# A helical minibinder against a response regulator receiver domain

The target was a response regulator receiver domain-containing protein from Pleomorphomonadaceae.

Target sequence: MTLRNILIVEDDPIFAMDLADMAWEAGCTPIGPAHCLQGALELASRHPIDLAVIDVNLSDGRTGLAVARLVQEQYGVRTIVLSGELPDPSALKAHEHVFVRKPVPPHVIREILAARPVDPDHAAAA

Starting binder, 75 residues: MKEKLTEEEKEEILKEVEKVLDKKAKKMLKRIEERAKEKGADNPEERLLLIDNLKILQESEEMIMERFREILKKN

Modelled complex:
Amino acid sequence: MTLRNILIVEDDPIFAMDLADMAWEAGCTPIGPAHCLQGALELASRHPIDLAVIDVNLSDGRTGLAVARLVQEQYGVRTIVLSGELPDPSALKAHEHVFVRKPVPPHVIREILAARPVDPDHAAAA
Amino acid sequence: MKEKLTEEEKEEILKEVEKVLDKKAKKMLKRIEERAKEKGADNPEERLLLIDNLKILQESEEMIMERFREILKKN
């Protein structure tokens, strides 16, 4: 899968800008940040999303798990869920959601953003 | 003695934060421009993304500046 549009759901504007910079560096386009559940769903309805990076703690509470569930269920978007404490694994299906414990090493996010299917005709461009 | 920052010291810190943000914003504006050139802005979906990204960049810079003002107000 070619990662093109990355939804960012994060209420810390400094970390959100850092995530956006990482997406641009990976050749992706960030969408966001959205700071709360409603904002995240609005952006997801307006733009095609290939991957979402979502903080569990948002300005409206611990609503990031709900964002992750809803965007995956409604749009089939794979999500990267950032948390200071890893939530109960049964809260989300493991195959569609990747949990990353904060503080997040930048190389972890970069590797996730760089992951894509290899196309022999286009492999070098990635 | 060193219990609180003076208003002048607070203003100096905010200026430095603004310089860092301006540098980041210029880099991001360049990336937004490059996508718009590559994809073309006559596509309504790409035009919406361009507008949203520009608005979000402006809002993000404002939010970071306000956060630092609040931190400095407490100090």

The site on the target combined a largely nonpolar helical face (P13, I14, M17, A20, W24), acidic residues including D12 and D21, a strand beginning at T29, and another helix bearing R46, with H47 just beyond. The binder laid two helices across this surface.

Each candidate was made by replacing binder residues in the running best. No affinity was measured: all structures and binding outcomes here were computed predictions.

## 1. L21->M and N53->G

Binder L21 grazed target M17, while binder N53 lay lightly against target W24, T29, P30 and I31. The double variant's predicted grip was far looser than the starting design's. No reliable pose emerged. Glycine may have destabilized the second helix, but neither replacement was tested alone.

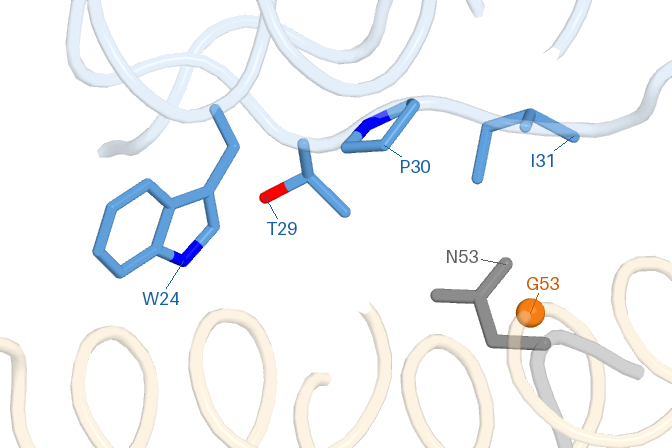
N53->G beside target W24, T29, P30 and I31, with the old side chain gray, the new residue orange and target residues blue. Each close-up shows one of several predicted models, with close polar atoms joined by dashes; a bond that most other predictions lack is treated as absent in the text.

## 2. I64->A

In the binder's second helix, I64 rested on target P13, I14 and M17. With alanine there, the modelled complex held about as well as before. A64 touched only target P13, suggesting that the other contacts were dispensable. The replacement was not kept.

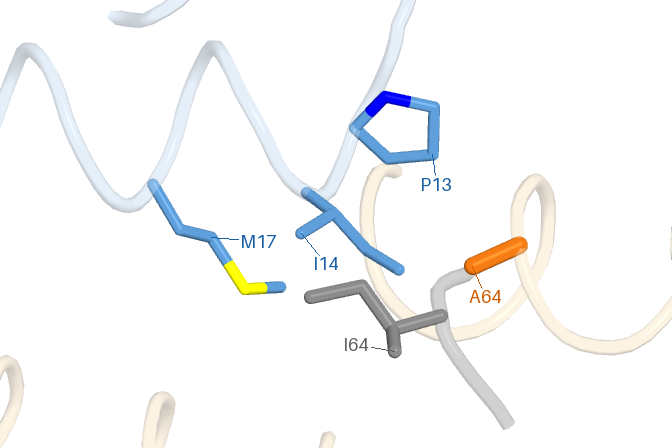
I64->A beside target P13, I14 and M17.

## 3. D52->F and R67->G

Binder D52 formed a salt bridge with target R46 and a hydrogen bond with target H47; binder R67 paired with target D12 and touched P13. The predicted call was sharply reduced binding. The candidate could not be placed with confidence, plausibly because salt bridges at both ends of the second helix had been removed.

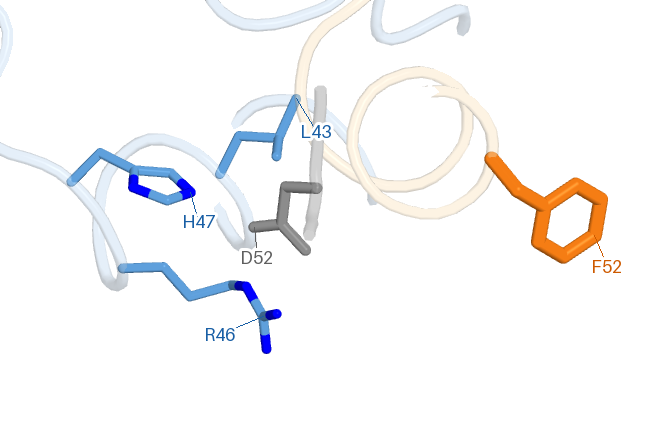
D52->F laid onto the earlier design's pose, with target L43, R46 and H47.

## 4. F68->K

The ring of binder F68 lay against target I14. In the lysine mutant, predicted binding was diminished. Its pose was uncertain, but a charged side chain probably made a poor partner for isoleucine.

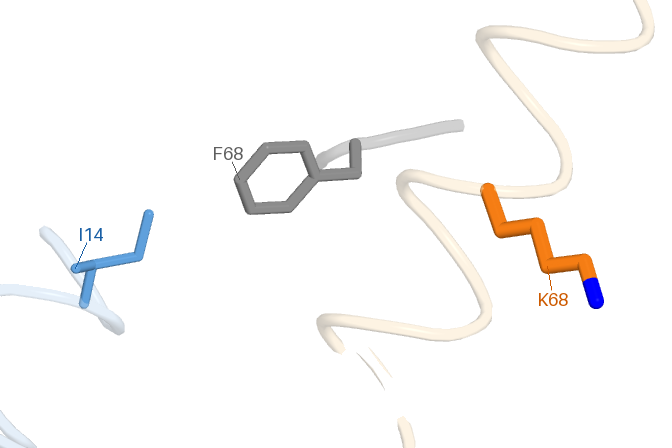
F68->K laid onto the earlier design's pose, with target I14.

## 5. L48->M

Early in the second helix, binder L48 leaned on target R46 and H47. The methionine variant's computed grip was looser. No dependable pose was available to explain why this conservative change hurt.

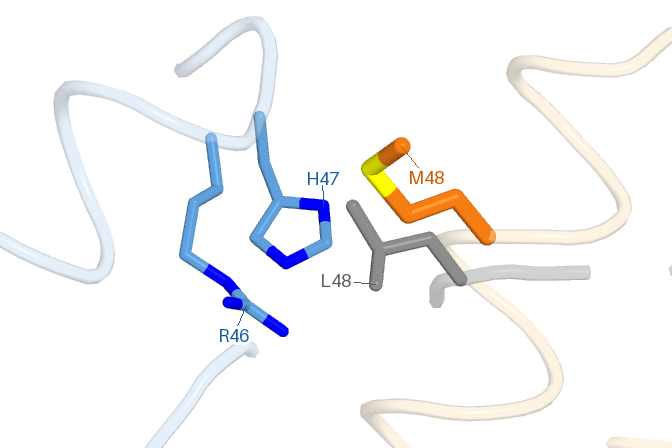
L48->M beside target R46 and H47.

## 6. I64->Y

This candidate put an aromatic ring where binder I64 met target P13, I14 and M17. Owing to the replacement, the modelled complex weakened, and its geometry was left unresolved. Since alanine had been tolerated, tyrosine may have been too bulky or too polar.

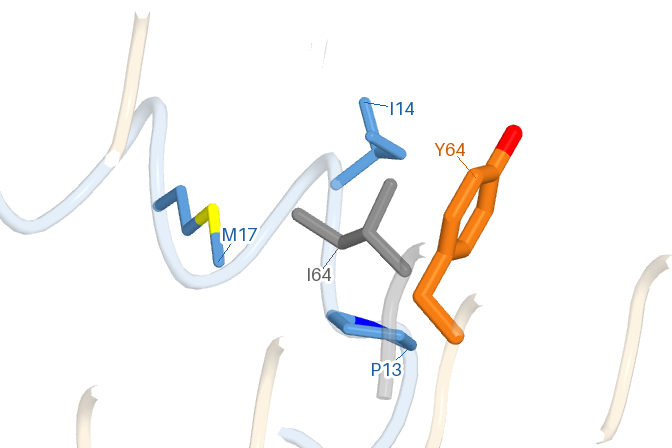
I64->Y beside target P13, I14 and M17.

## 7. I56->A

Binder I56, midway along the second helix, sat against target G32. The prediction for alanine was enhanced binding, and this candidate became the running best.

A56 still touched target G32, while binder L49 gained contact with target T29 and binder D52 with target L43. Glycine offers essentially bare backbone, so a small partner probably let the helix settle more snugly.

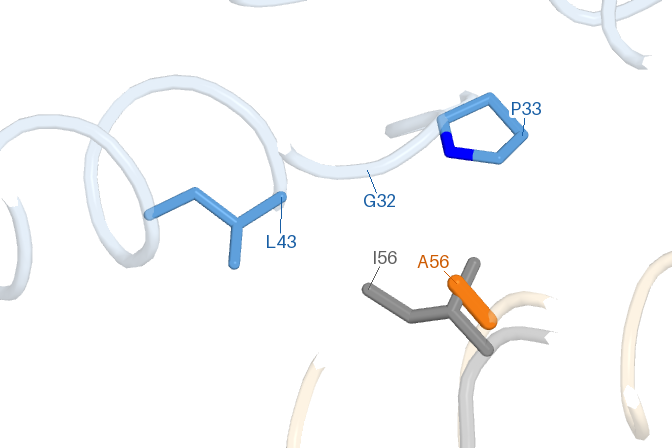
I56->A beside target G32, P33 and L43.

## 8. I32->Y and R67->H

Binder I32, in the first helix, touched target W24, and binder R67 paired with target D12. The double mutant's predicted binding was roughly preserved, and the running best stood.

Y32 contacted target W24 and T29 and hydrogen-bonded to the P30 backbone. H67 had no lasting partner, and salt bridges to target D21 disappeared. Gains and losses may have cancelled.

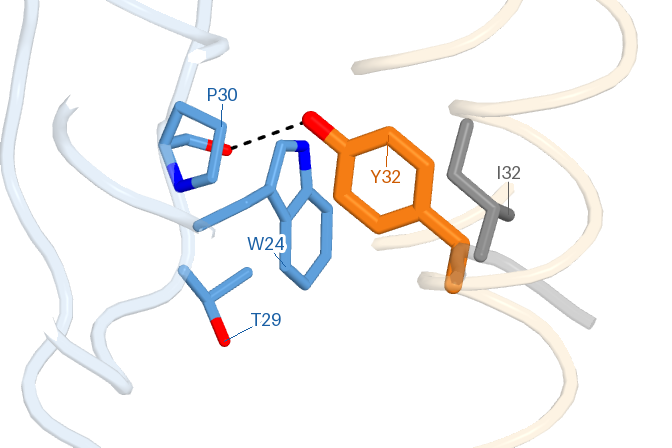
I32->Y beside target W24, T29 and P30.

## 9. I64->Q

Binder I64 still covered target P13, I14 and M17. The glutamine variant's grip was predicted to be looser. Q64 retained only target P13, and binder M28 lost target M17. Alanine had shed the same direct contacts harmlessly, so the likelier problem was a polar amide on a nonpolar patch.

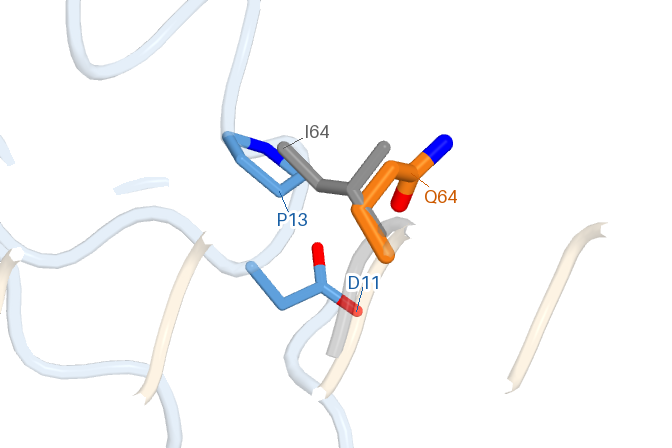
I64->Q with target D11 and P13, the old binder laid onto the new pose.

## 10. I32->A and K39->R

On the first helix, binder I32 contacted target W24, while binder K39 only brushed target L3. Owing to the pair, the modelled complex strengthened, and both replacements were carried forward.

A32 kept its contact, and R39 hydrogen-bonded to target N5 and T29. Binder R35 and N53 gained hydrogen bonds to the target backbone at C28 and G32, respectively. Arginine's multiple donors plausibly suited the polar strand residues, although the smaller A32 could also have helped.

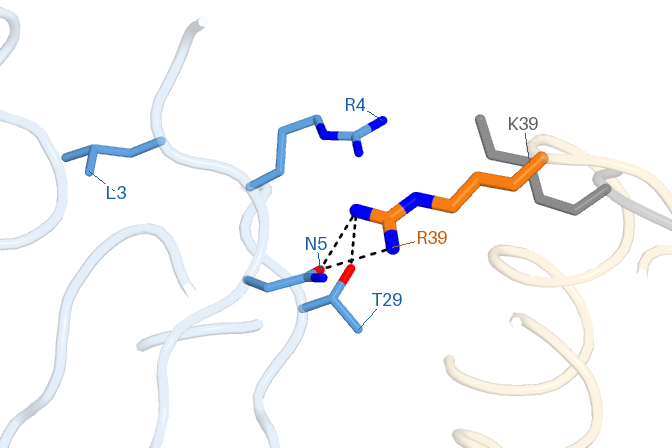
K39->R beside target L3, R4, N5 and T29.

## 11. M28->Q and A32->V

Binder M28 spanned target M17, A20 and D21, and binder A32 met target W24. In this mutant, computed binding was diminished. Q28 hydrogen-bonded to target D21 and W24, while V32 stayed on that tryptophan. The new bonds perhaps failed to repay the lost methionine packing, though valine may have shared the cost.

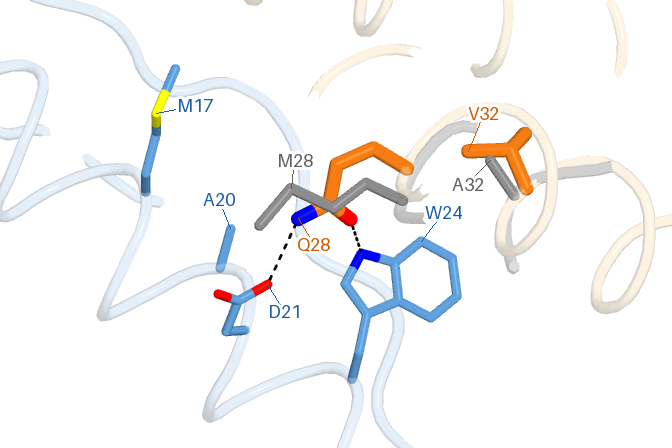
M28->Q and A32->V beside target M17, A20, D21 and W24.

## 12. L21->V, A32->E, N53->H and A56->Q

Binder L21 skimmed target M17, and binder A32 touched target W24. Binder N53 bonded to the target backbone at P30 and G32, while binder A56 lay on target G32 and P33. The variant's predicted grip was far looser, with no trustworthy pose. Larger residues at 53 and 56 likely crowded the target backbone, but the four effects could not be separated.

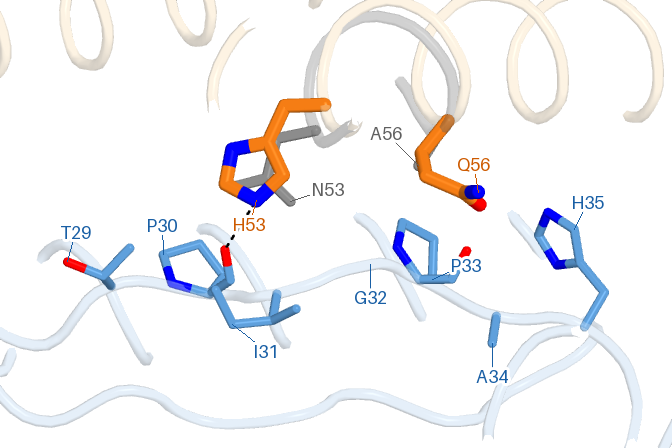
A56->Q and N53->H beside target residues T29 through H35.

## 13. E8->K

Binder E8, early in the first helix, had no persistent contact with the target. After the charge reversal, the modelled complex remained about as stable as before. K8 likewise found no partner, consistent with a position outside the interface, and was not retained.

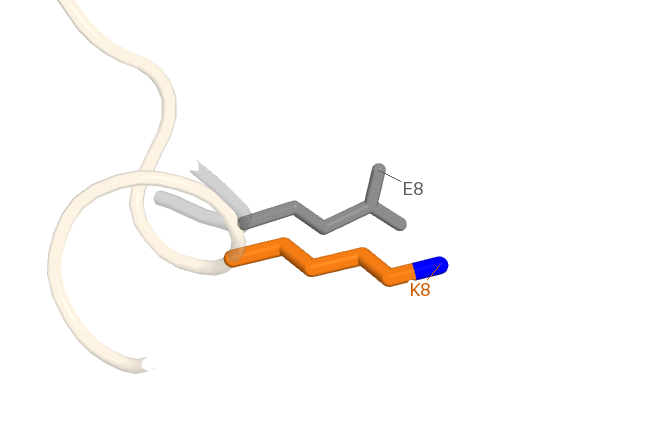
E8->K, with no target residue near enough to be drawn.

## 14. A56->I

This candidate restored the original isoleucine where binder A56 met target G32 and P33. The predicted call was greatly reduced binding. I56 touched the same residues, but binder D52 lost its packing against target H47, as did binder E59 against target H35. Together with candidate 7, this suggested that bulk here propped the helix away from the target.

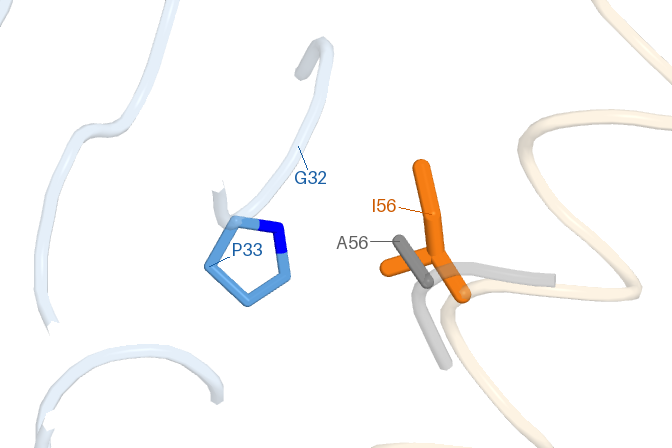
A56->I beside target G32 and P33.

## 15. R39->K and D52->N

Binder R39 hydrogen-bonded to target N5 and T29, while binder D52 engaged target L43, R46 and H47. The mutant's expected binding was severely diminished, and no convincing pose was found. Asparagine lacks the charge to pair with target R46, and lysine offers fewer donors than arginine; either loss could have mattered.

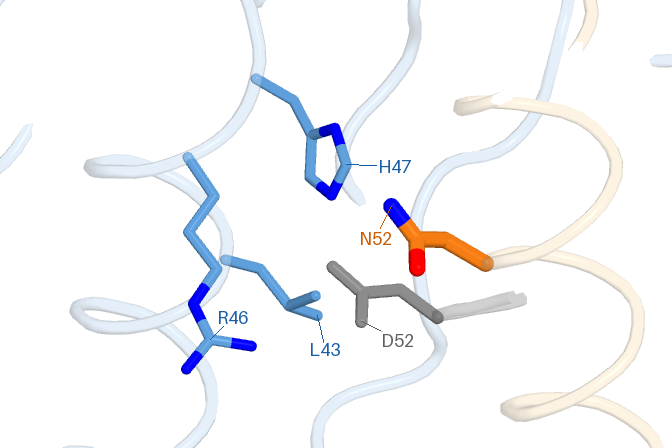
D52->N beside target L43, R46 and H47.

## 16. A32->E and R35->K

Binder A32 and R35 both touched target W24, and R35 also bonded to target T29 and the C28 backbone. The variant's modelled grip was looser.

Both new residues still reached target W24, and K35 touched target L3, but the hydrogen bonds from binder positions 35 and 39 vanished. Losing that network was a likely cause, whichever replacement disturbed it.

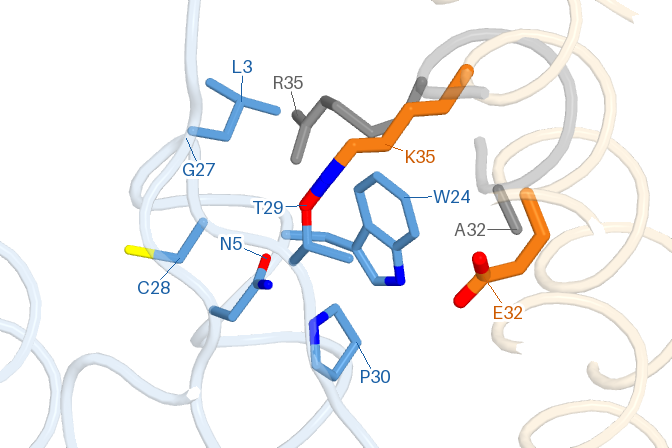
R35->K and A32->E beside target L3, N5, W24, C28 and T29.

## 17. R31->H

Binder R31 formed a salt bridge with target D21 and lay against target W24. Owing to the histidine, the complex was predicted to weaken. H31 kept only the tryptophan contact, binder R35 lost its bond to target C28, and binder R39 lost those to target N5 and T29. The salt bridge may have helped align the whole first helix.

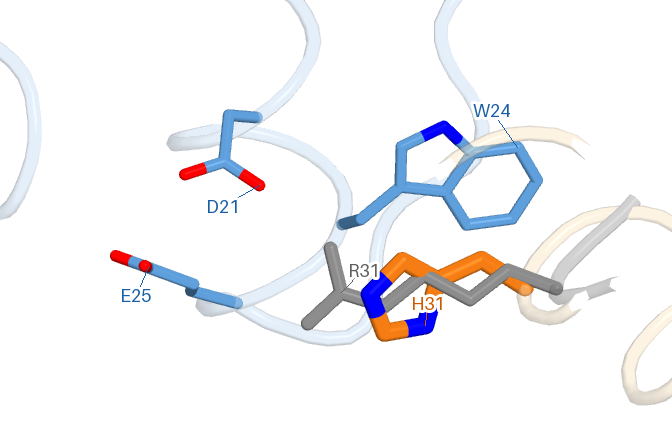
R31->H beside target D21, W24 and E25.

## 18. V20->I, N43->K, L48->M and S60->N

Binder V20, in the first helix, and N43, in the loop, had no stable target contacts. Binder L48 touched target R46 and H47, and binder S60 touched target M17. In this mutant, predicted binding was enhanced, and all four replacements were kept.

N60 hydrogen-bonded to the target's P13 backbone and nestled against target P13, P33 and H35. M48 kept leucine's partners, while I20 and K43 remained unengaged. N60 was the most plausible contributor, especially as L48->M alone had been unfavorable earlier, but no candidate isolated it.

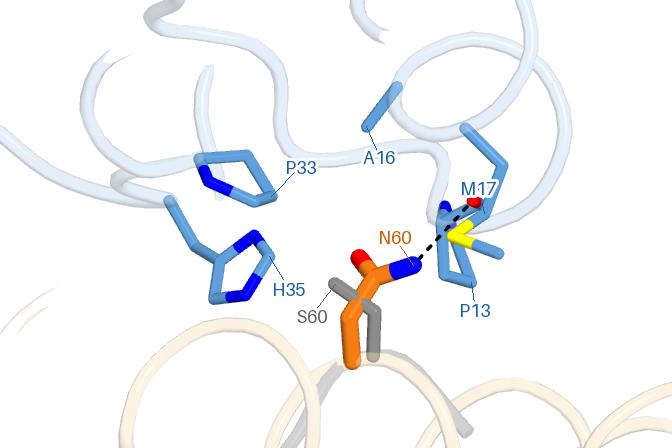
S60->N beside target P13, A16, M17, P33 and H35.

## The resulting design

Candidate 18 was the best overall, with a confidently modelled interface and far better predicted binding than the start. It carried V20->I, I32->A, K39->R, N43->K, L48->M, I56->A and S60->N.

Final sequence: MKEKLTEEEKEEILKEVEKILDKKAKKMLKRAEERAKERGADKPEERMLLIDNLKALQENEEMIMERFREILKKN

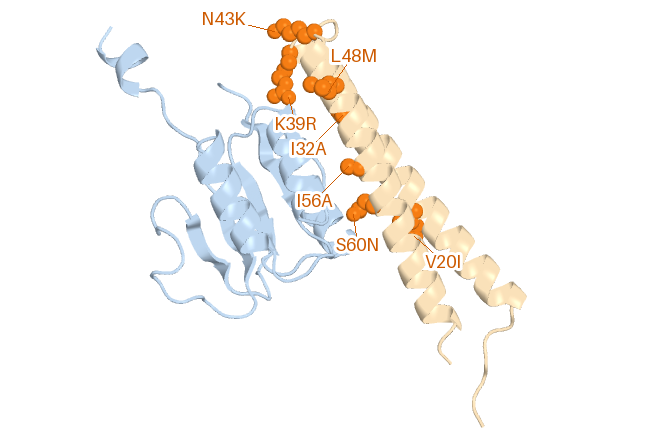
The whole final complex, with the target pale blue, the binder pale orange and side chains differing from the start as orange spheres.

## What the predictions favored

The clearest preference was for a small residue at binder position 56, opposite target G32 and P33. Nearby, the best design used asparagines at 53 and 60 to bond with target backbone, and aspartate at 52 to engage target R46 and H47, although these positions were only changed alongside others.

On the binder's first helix, the predictions favored arginine at 31 for target D21 and W24. Combined replacements also supported arginines at 35 and 39 for target N5, C28 and T29, and methionine at 28 for target M17 and A20. Binder position 32 reached target W24 with every side chain tried, and alanine sufficed. On the second helix, nonpolar residues at 64 and 68 suited the patch around target P13 and I14.

The predictions argued against bulk at binder position 56, tyrosine or glutamine at 64, lysine at 68, and replacements that gave up the charge at 52 or the first helix's arginine network.